A valine on a helix of ImpM, a type VI secretion system protein from Caballeronia, sits at the heart of this site, flanked by leucines, with arginines farther out. The binder is a 66-residue minibinder that meets this surface with its first two helices. All structures and outcomes here are computed predictions, not laboratory measurements.

Target: MGYYGKVRTHGDFVTRGFSPAFVARWDDWLQRGMVAARGRLGDAWLSHYLVMPVWCFALGAGVVDEHAYAGVLSPGLDAVGRYFPFAIAARIDDGAVPSRAWYGAAADLALSTLRGEFALAGFDARIEQFACDPVEGDRAKPRYAAQWWRLDASQRLSCDRLDSELFARLLVETDSVG

Starting design: MIDIAEVVALFQEESIDNPKLYKEVAKKFREYLEKNGNVDDITDPDKKQKLFEELYDAILEVVKKQ

Modelled complex:
């Protein structure tokens, strides 16, 4: 289990449990994604960012690095009011997607970073004890290398790579719930 | 003392498993932000705080109505 992003208690990015190469690629994707979102949405970008739903994801080997990942992406901000998404993820065997209950618990952890009582030291202890559900048996690889969905199953997005347009799409899908 | 992080936390916690509530609250939240201008351009801390309190209360009002 690892995390990367901005939390309300710190003035700079926080990270744990990812390689430097993962962090660099993840950060580059989201930095470019935030620029694309601002360009697409203009003055409305923040109103869309702040209501971005928690997105669950499953990323196949080769999407970020040689490993596969399962996790959640949530809106984040730092102690000085700068916005950047917060992610929690675990390495998985390729195609071994965790249970819905695992994703629910991961989402609860991610959202706890926004609460007034949030403290990073206590959060790190929870992350260390947070186990990925074992997914036994073979799984057919999805047609797309990356899957994104909401916990309520109202939306699903599929893609082969993390480009800047993907993040902008994650922000603008608010009207398709229903 | 409500900051924007607590507004977002309330919204996400109330909406995470309820797509109809999510849609209604997200629309109201977006309309409030757009009506009040770009939040990044608000330099008066008292005006910014009042906006956050209004957003928080608006979310609670929608949740209460279900």

The valine is the target's Val51, initially surrounded by the binder's Phe11, Tyr22, Ala26 and Phe29. Each trial edits the incumbent, the best design so far, and is compared with it.

With I4Q/A26F, predicted affinity falls sharply. Gln4, in the first helix, gives up isoleucine's nonpolar contact with the target's Leu50 and hydrogen bonds to Tyr83 instead. Phe26 adds bulk beside Val51, and the binder's Tyr22 loses its hydrogen bond to that residue's backbone. Either edit could be responsible.

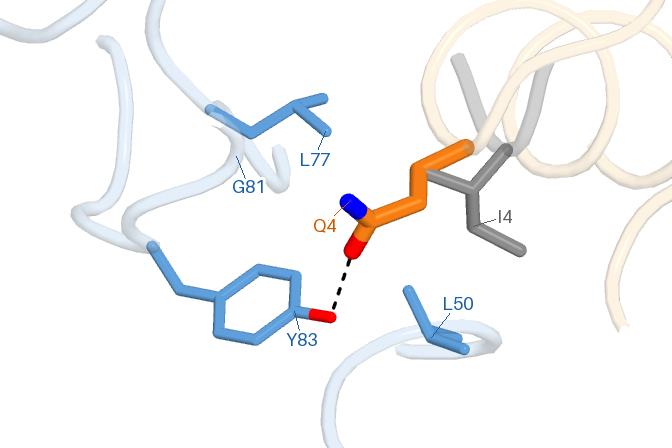
I4Q near the target's Leu50, Leu77 and Tyr83, with the old side chain gray, the new one orange and target residues blue. These views use one predicted model apiece and draw its polar contacts as dashes; the text goes by what most predictions agree on, which may be fewer bonds.

F11L/F29W is predicted to impair binding. Leu11, in the first helix, still touches the target's Val51, and Trp29, in the second, still covers Leu50 and Val51. The preserved contacts leave the loss unexplained.

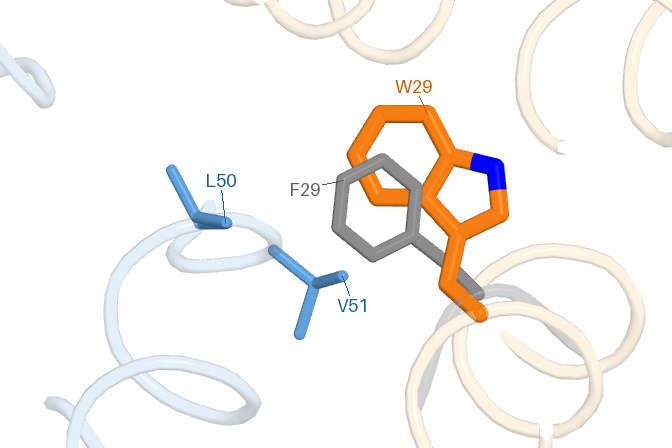
F29W beside the target's Leu50 and Val51.

E6Q/F29V leaves predicted affinity about level. Neutral Gln6, in the first helix, drops a salt bridge with the target's Arg8, while the smaller Val29 keeps Val51 but lets go of Leu50. Neither lost contact appears essential.

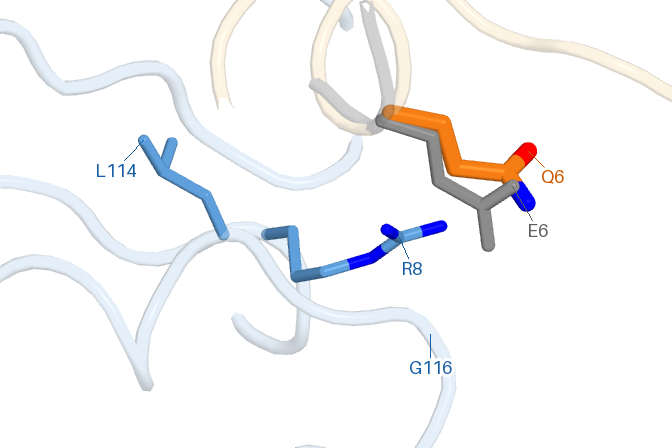
E6Q with the target's Arg8, Leu114 and Gly116.

F11L/E34N also makes little difference to predicted binding. Leu11 maintains the contact with the target's Val51, and position 34 in the second helix only grazes Ser47 before and after. Since leucine is tolerated here, the large Trp29 becomes the likelier cause of the F11L/F29W loss.

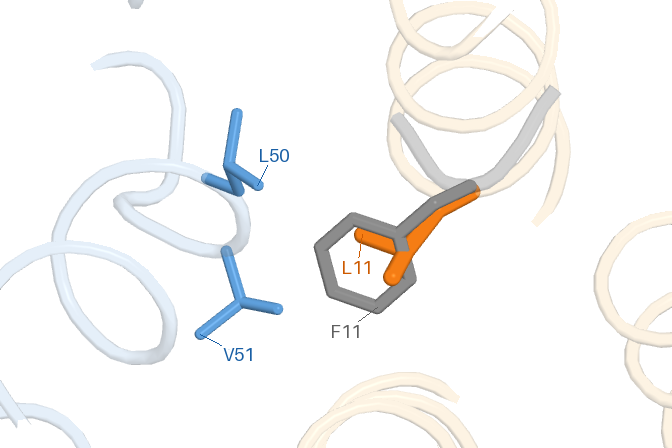
F11L beside the target's Leu50 and Val51.

Predicted affinity falls with A26F/D40G. Phe26, in the second helix, extends past the target's Val51 to Asp175, while loop position 40 hardly engages the target as either residue. The ring may be too large for alanine's place, though glycine could also loosen the loop.

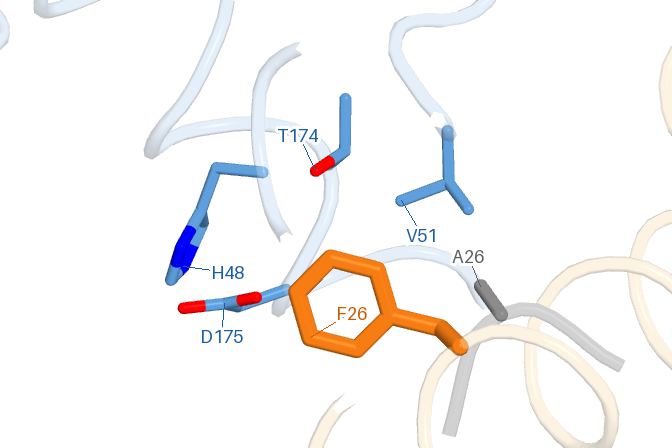
A26F among the target's His48, Val51, Thr174 and Asp175.

D17Y/F29L is predicted to improve binding greatly, and becomes the incumbent. In the loop between the helices, Tyr17 trades aspartate's salt bridge with the target's Arg100 for contact with Leu151. Leu29 retains Val51, the binder's Leu33 takes over Leu50, and its Glu34 hydrogen bonds to Ser47. Covering a leucine may be worth more than an exposed ion pair, but the two edits cannot be separated.

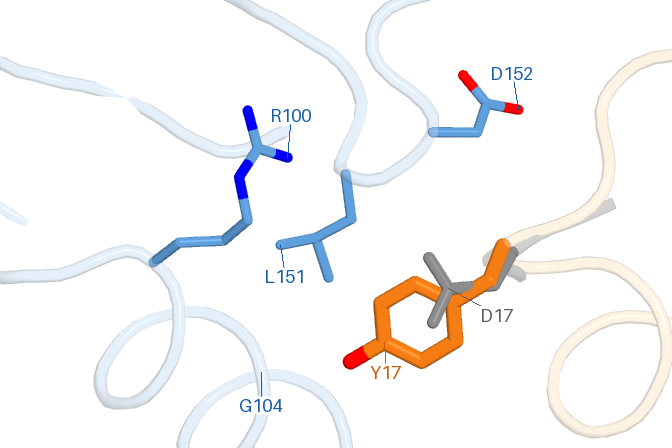
D17Y near the target's Arg100, Leu151 and Asp152.

Predicted affinity rises again with I4L/A5P, and both edits are carried forward. Leu4 spans the target's Leu50 and Leu77, and Pro5 adds Arg8 to alanine's contact with Leu114, although the binder's Val8 loses Leu50 and Pro75. Proline often fits a helix's first turn and may steady this end.

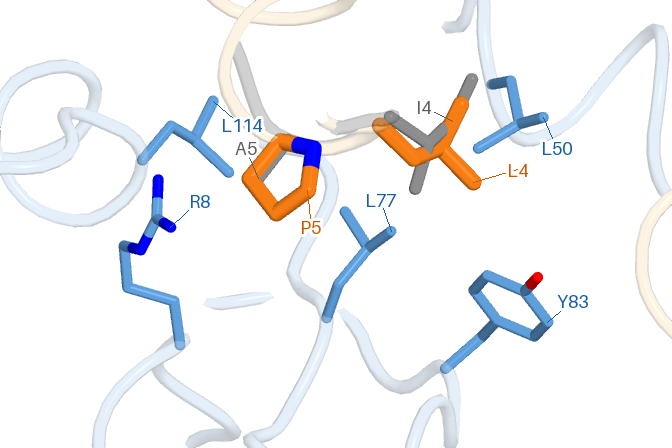
I4L/A5P with the target's Arg8, Leu50, Leu77 and Leu114.

Y22L/N38D brings a steep fall in predicted affinity. Tyr22, in the second helix, lies against the target's Pro53 and Arg150 and hydrogen bonds to the Val51 backbone. Leucine lacks the donor and scarcely reaches those neighbors. Loop position 38 only brushes Leu46 either way, so losing the tyrosine is the probable cause.

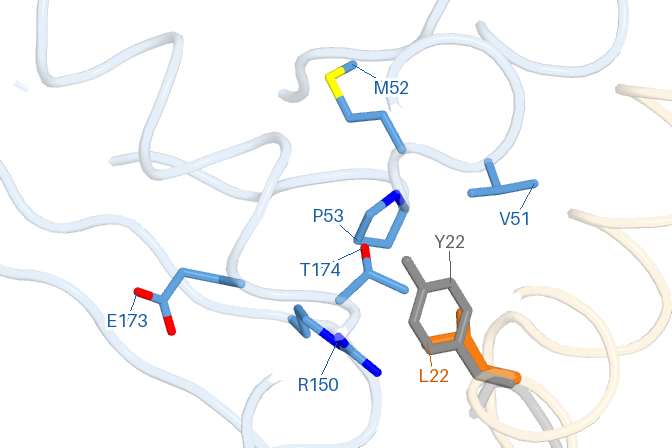
Y22L near the target's Val51, Pro53 and Arg150.

P5W/I16V is predicted to impair binding. Trp5 spreads onto the target's Leu77, Asp78 and Ala79 and hydrogen bonds to the Leu77 backbone. Val16, at the first helix's far end, keeps Val54 and Leu151. The broader footprint does not explain the decline, which might reflect losing proline's rigidity or shortening residue 16.

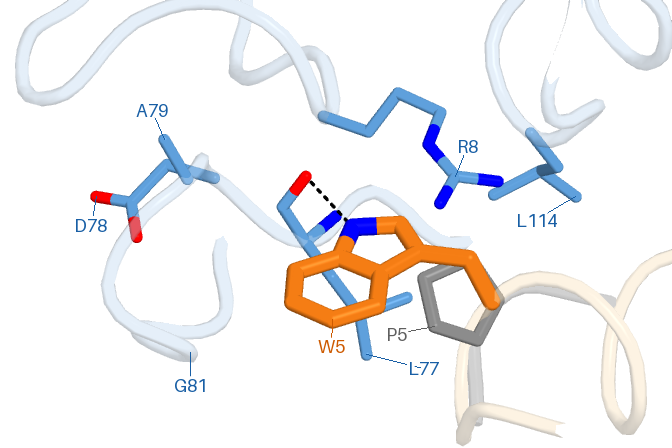
P5W among the target's Arg8, Leu77, Asp78, Ala79 and Leu114.

With V25A/Y32L, predicted affinity rises, giving a new incumbent. Neither second-helix position makes lasting contact with the target before or after. Alanine and leucine both favor helices, so the benefit may come through the binder's own fold.

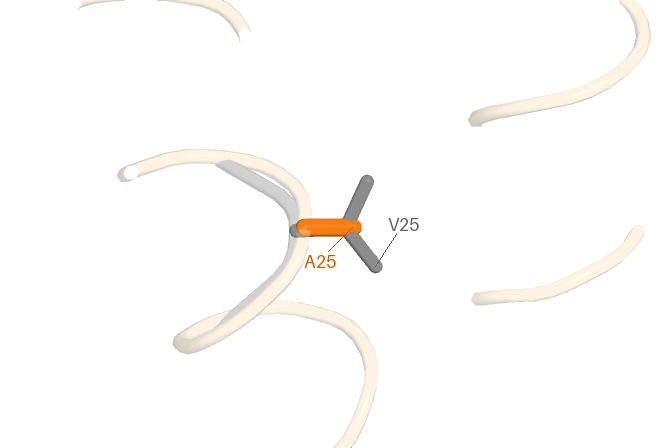
V25A, with no target residue close enough to be drawn.

E6R/A26L lowers predicted affinity. In this incumbent, Glu6 forms a salt bridge with the target's Arg115 and a hydrogen bond to the Gly116 backbone. Arg6 loses both and brings positive charge near target arginines. Leu26 still touches Val51, but the binder's Arg30 loses Ser47 and Val51, again suggesting crowding.

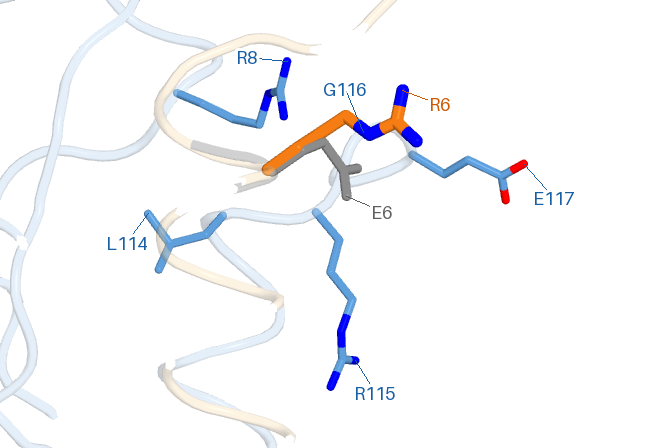
E6R near the target's Arg8, Arg115 and Gly116.

E13Y/A26F is predicted to impair binding severely. Tyr13, in the first helix, exchanges a salt bridge with the target's Arg115 for contact with Leu111. Phe26 reaches Thr174 and Asp175, and the binder's Ile16 comes away from Val54 and Leu151. Every enlargement of Ala26 has accompanied a loss, though always alongside another edit.

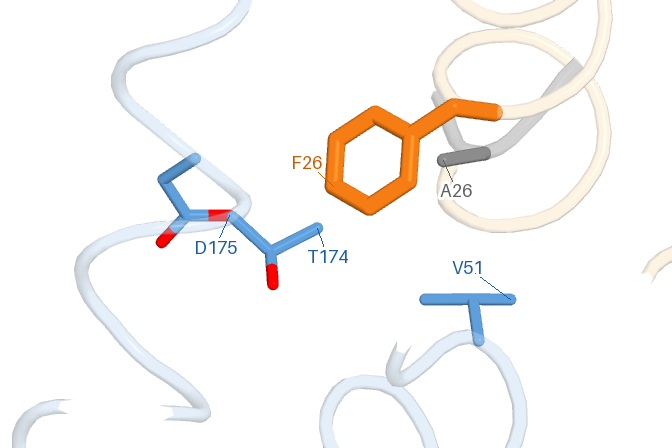
A26F beside the target's Val51, Thr174 and Asp175.

Predicted affinity drops steeply with E6P/R30N. Pro6 forfeits the bonds to the target's Arg115 and Gly116 and may distort the helix. In the second helix, Asn30 seems too short to replace arginine along Ser47, His48 and Val51, and the binder's Glu34 loses its hydrogen bond to Ser47.

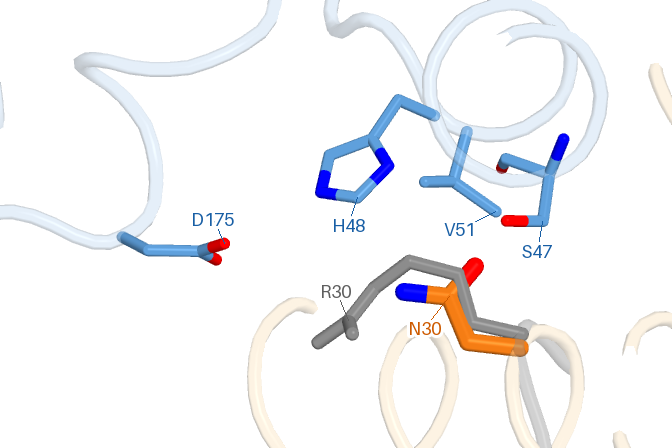
R30N facing the target's Ser47, His48 and Val51.

Under Q12I/R30F, predicted affinity falls. Ile12, midway along the first helix, gains the target's Val54 and Pro75 but cannot make glutamine's hydrogen bond to the Met52 backbone. Phe30 keeps Ser47 and His48 without Val51, and the binder's Tyr17 leaves Arg100 and Leu151. The new nonpolar contacts apparently fail to repay these losses.

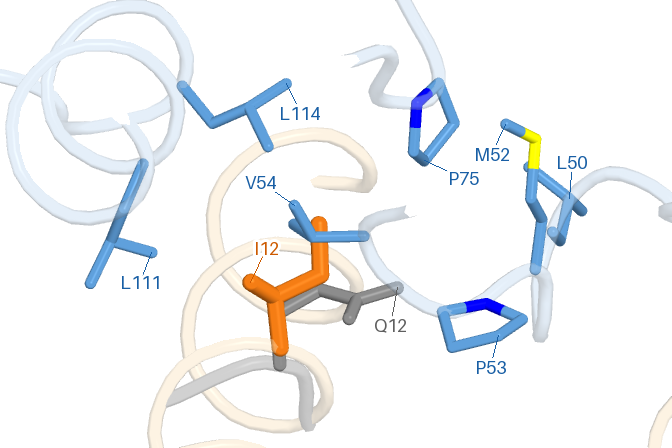
Q12I among the target's Met52, Val54, Pro75 and Leu111.

E6T/V39I leaves predicted affinity essentially unchanged, so the incumbent stays. Thr6 hydrogen bonds to the target's Arg8 in place of Arg115 and Gly116, and Ile39 in the loop settles against Leu46. Glu6's bonds look replaceable, which shifts suspicion in the E6R and E6P trials toward the incoming residues or the accompanying edits.

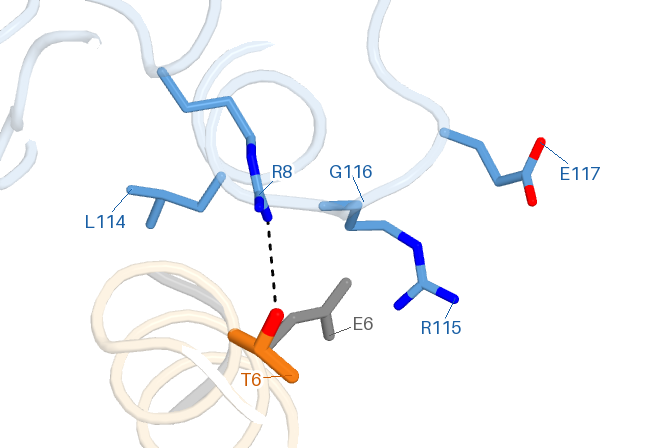
E6T near the target's Arg8, Arg115 and Gly116.

D3E/L33P is predicted to impair binding heavily. Glu3, just before the first helix, preserves the salt bridge with the target's Arg8, though the binder's Glu6 loses its bonds. Pro33 abandons leucine's contacts with Ser47 and Leu50 and probably disrupts the second helix, making it the stronger suspect.

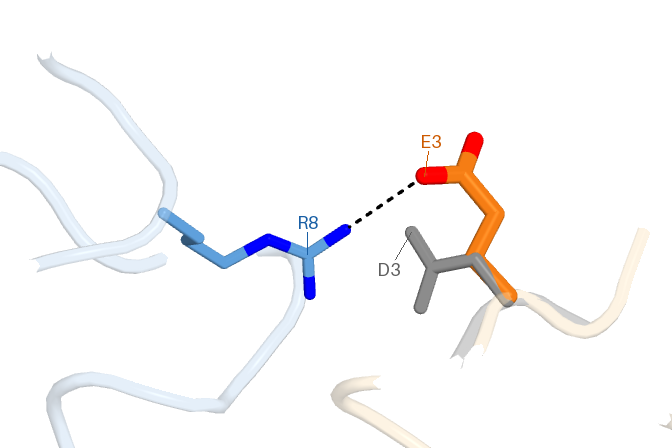
D3E beside the target's Arg8.

Predicted binding holds steady with D3K/V8I, and neither edit is kept. Lys3 loses the salt bridge with the target's Arg8, and the binder's Glu6 again disengages, while Ile8 in the first helix adds Leu50 to its Leu114 contact. Either these ion pairs matter little or the extra nonpolar contact offsets them.

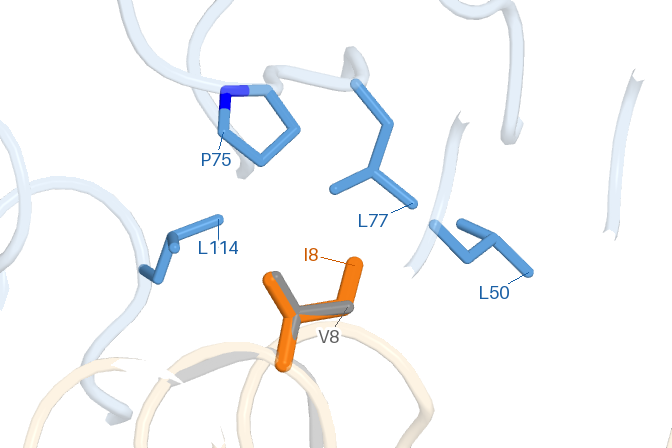
V8I among the target's Leu50, Pro75, Leu77 and Leu114.

I16K/Y22W produces no clear change in predicted affinity, and the incumbent stands. Lys16 gives up the target's Val54 but keeps Leu151, forms a salt bridge with Asp108 and makes a backbone hydrogen bond with Asp152. Trp22 preserves the Val51 hydrogen bond and the Pro53 and Arg150 contacts, suggesting that another aromatic donor can serve here.

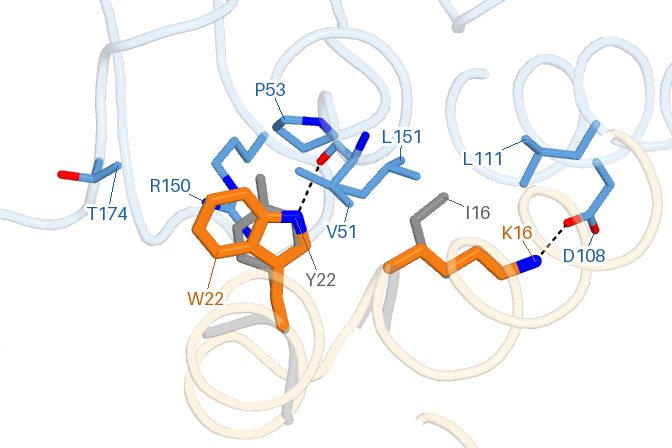
I16K/Y22W with the target's Val51, Pro53, Asp108, Arg150 and Leu151.

The best design overall carries I4L/A5P/D17Y/V25A/F29L/Y32L. Its predicted affinity is far above that of the start, and its interface is modelled with confidence.

Final design: MIDLPEVVALFQEESIYNPKLYKEAAKKLRELLEKNGNVDDITDPDKKQKLFEELYDAILEVVKKQ

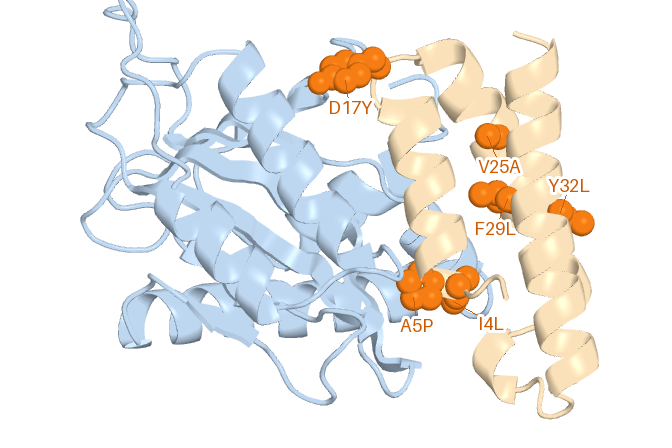
The whole final complex, with the target pale blue, the binder pale orange and side chains that differ from the start as orange spheres.

The predictions favor a close, mostly nonpolar fit around the target's Leu50 and Val51. On the binder, that means phenylalanine or leucine at 11, a small residue at 26, a moderate one such as leucine at 29, the long arginine at 30 and leucine at 33. They also favor hydrogen bonds to the target's backbone, from an aromatic donor at 22 to Val51 and from Gln12 to Met52.

Toward the edges, the favored design places Leu4 and Pro5 over the target's Leu50, Leu77 and Leu114, and Tyr17 against Leu151, with helix-friendly residues at 25 and 32 away from the interface. The binder's charges at 3 and 6 appear negotiable, whereas Glu13 opposite the target's Arg115 is safer kept. Since edits came in pairs, these assignments remain inferences, but the predictions argue against bulk at 26, tryptophan at 5 or 29, proline at 6 or 33, and giving up the backbone hydrogen bonds for nonpolar side chains.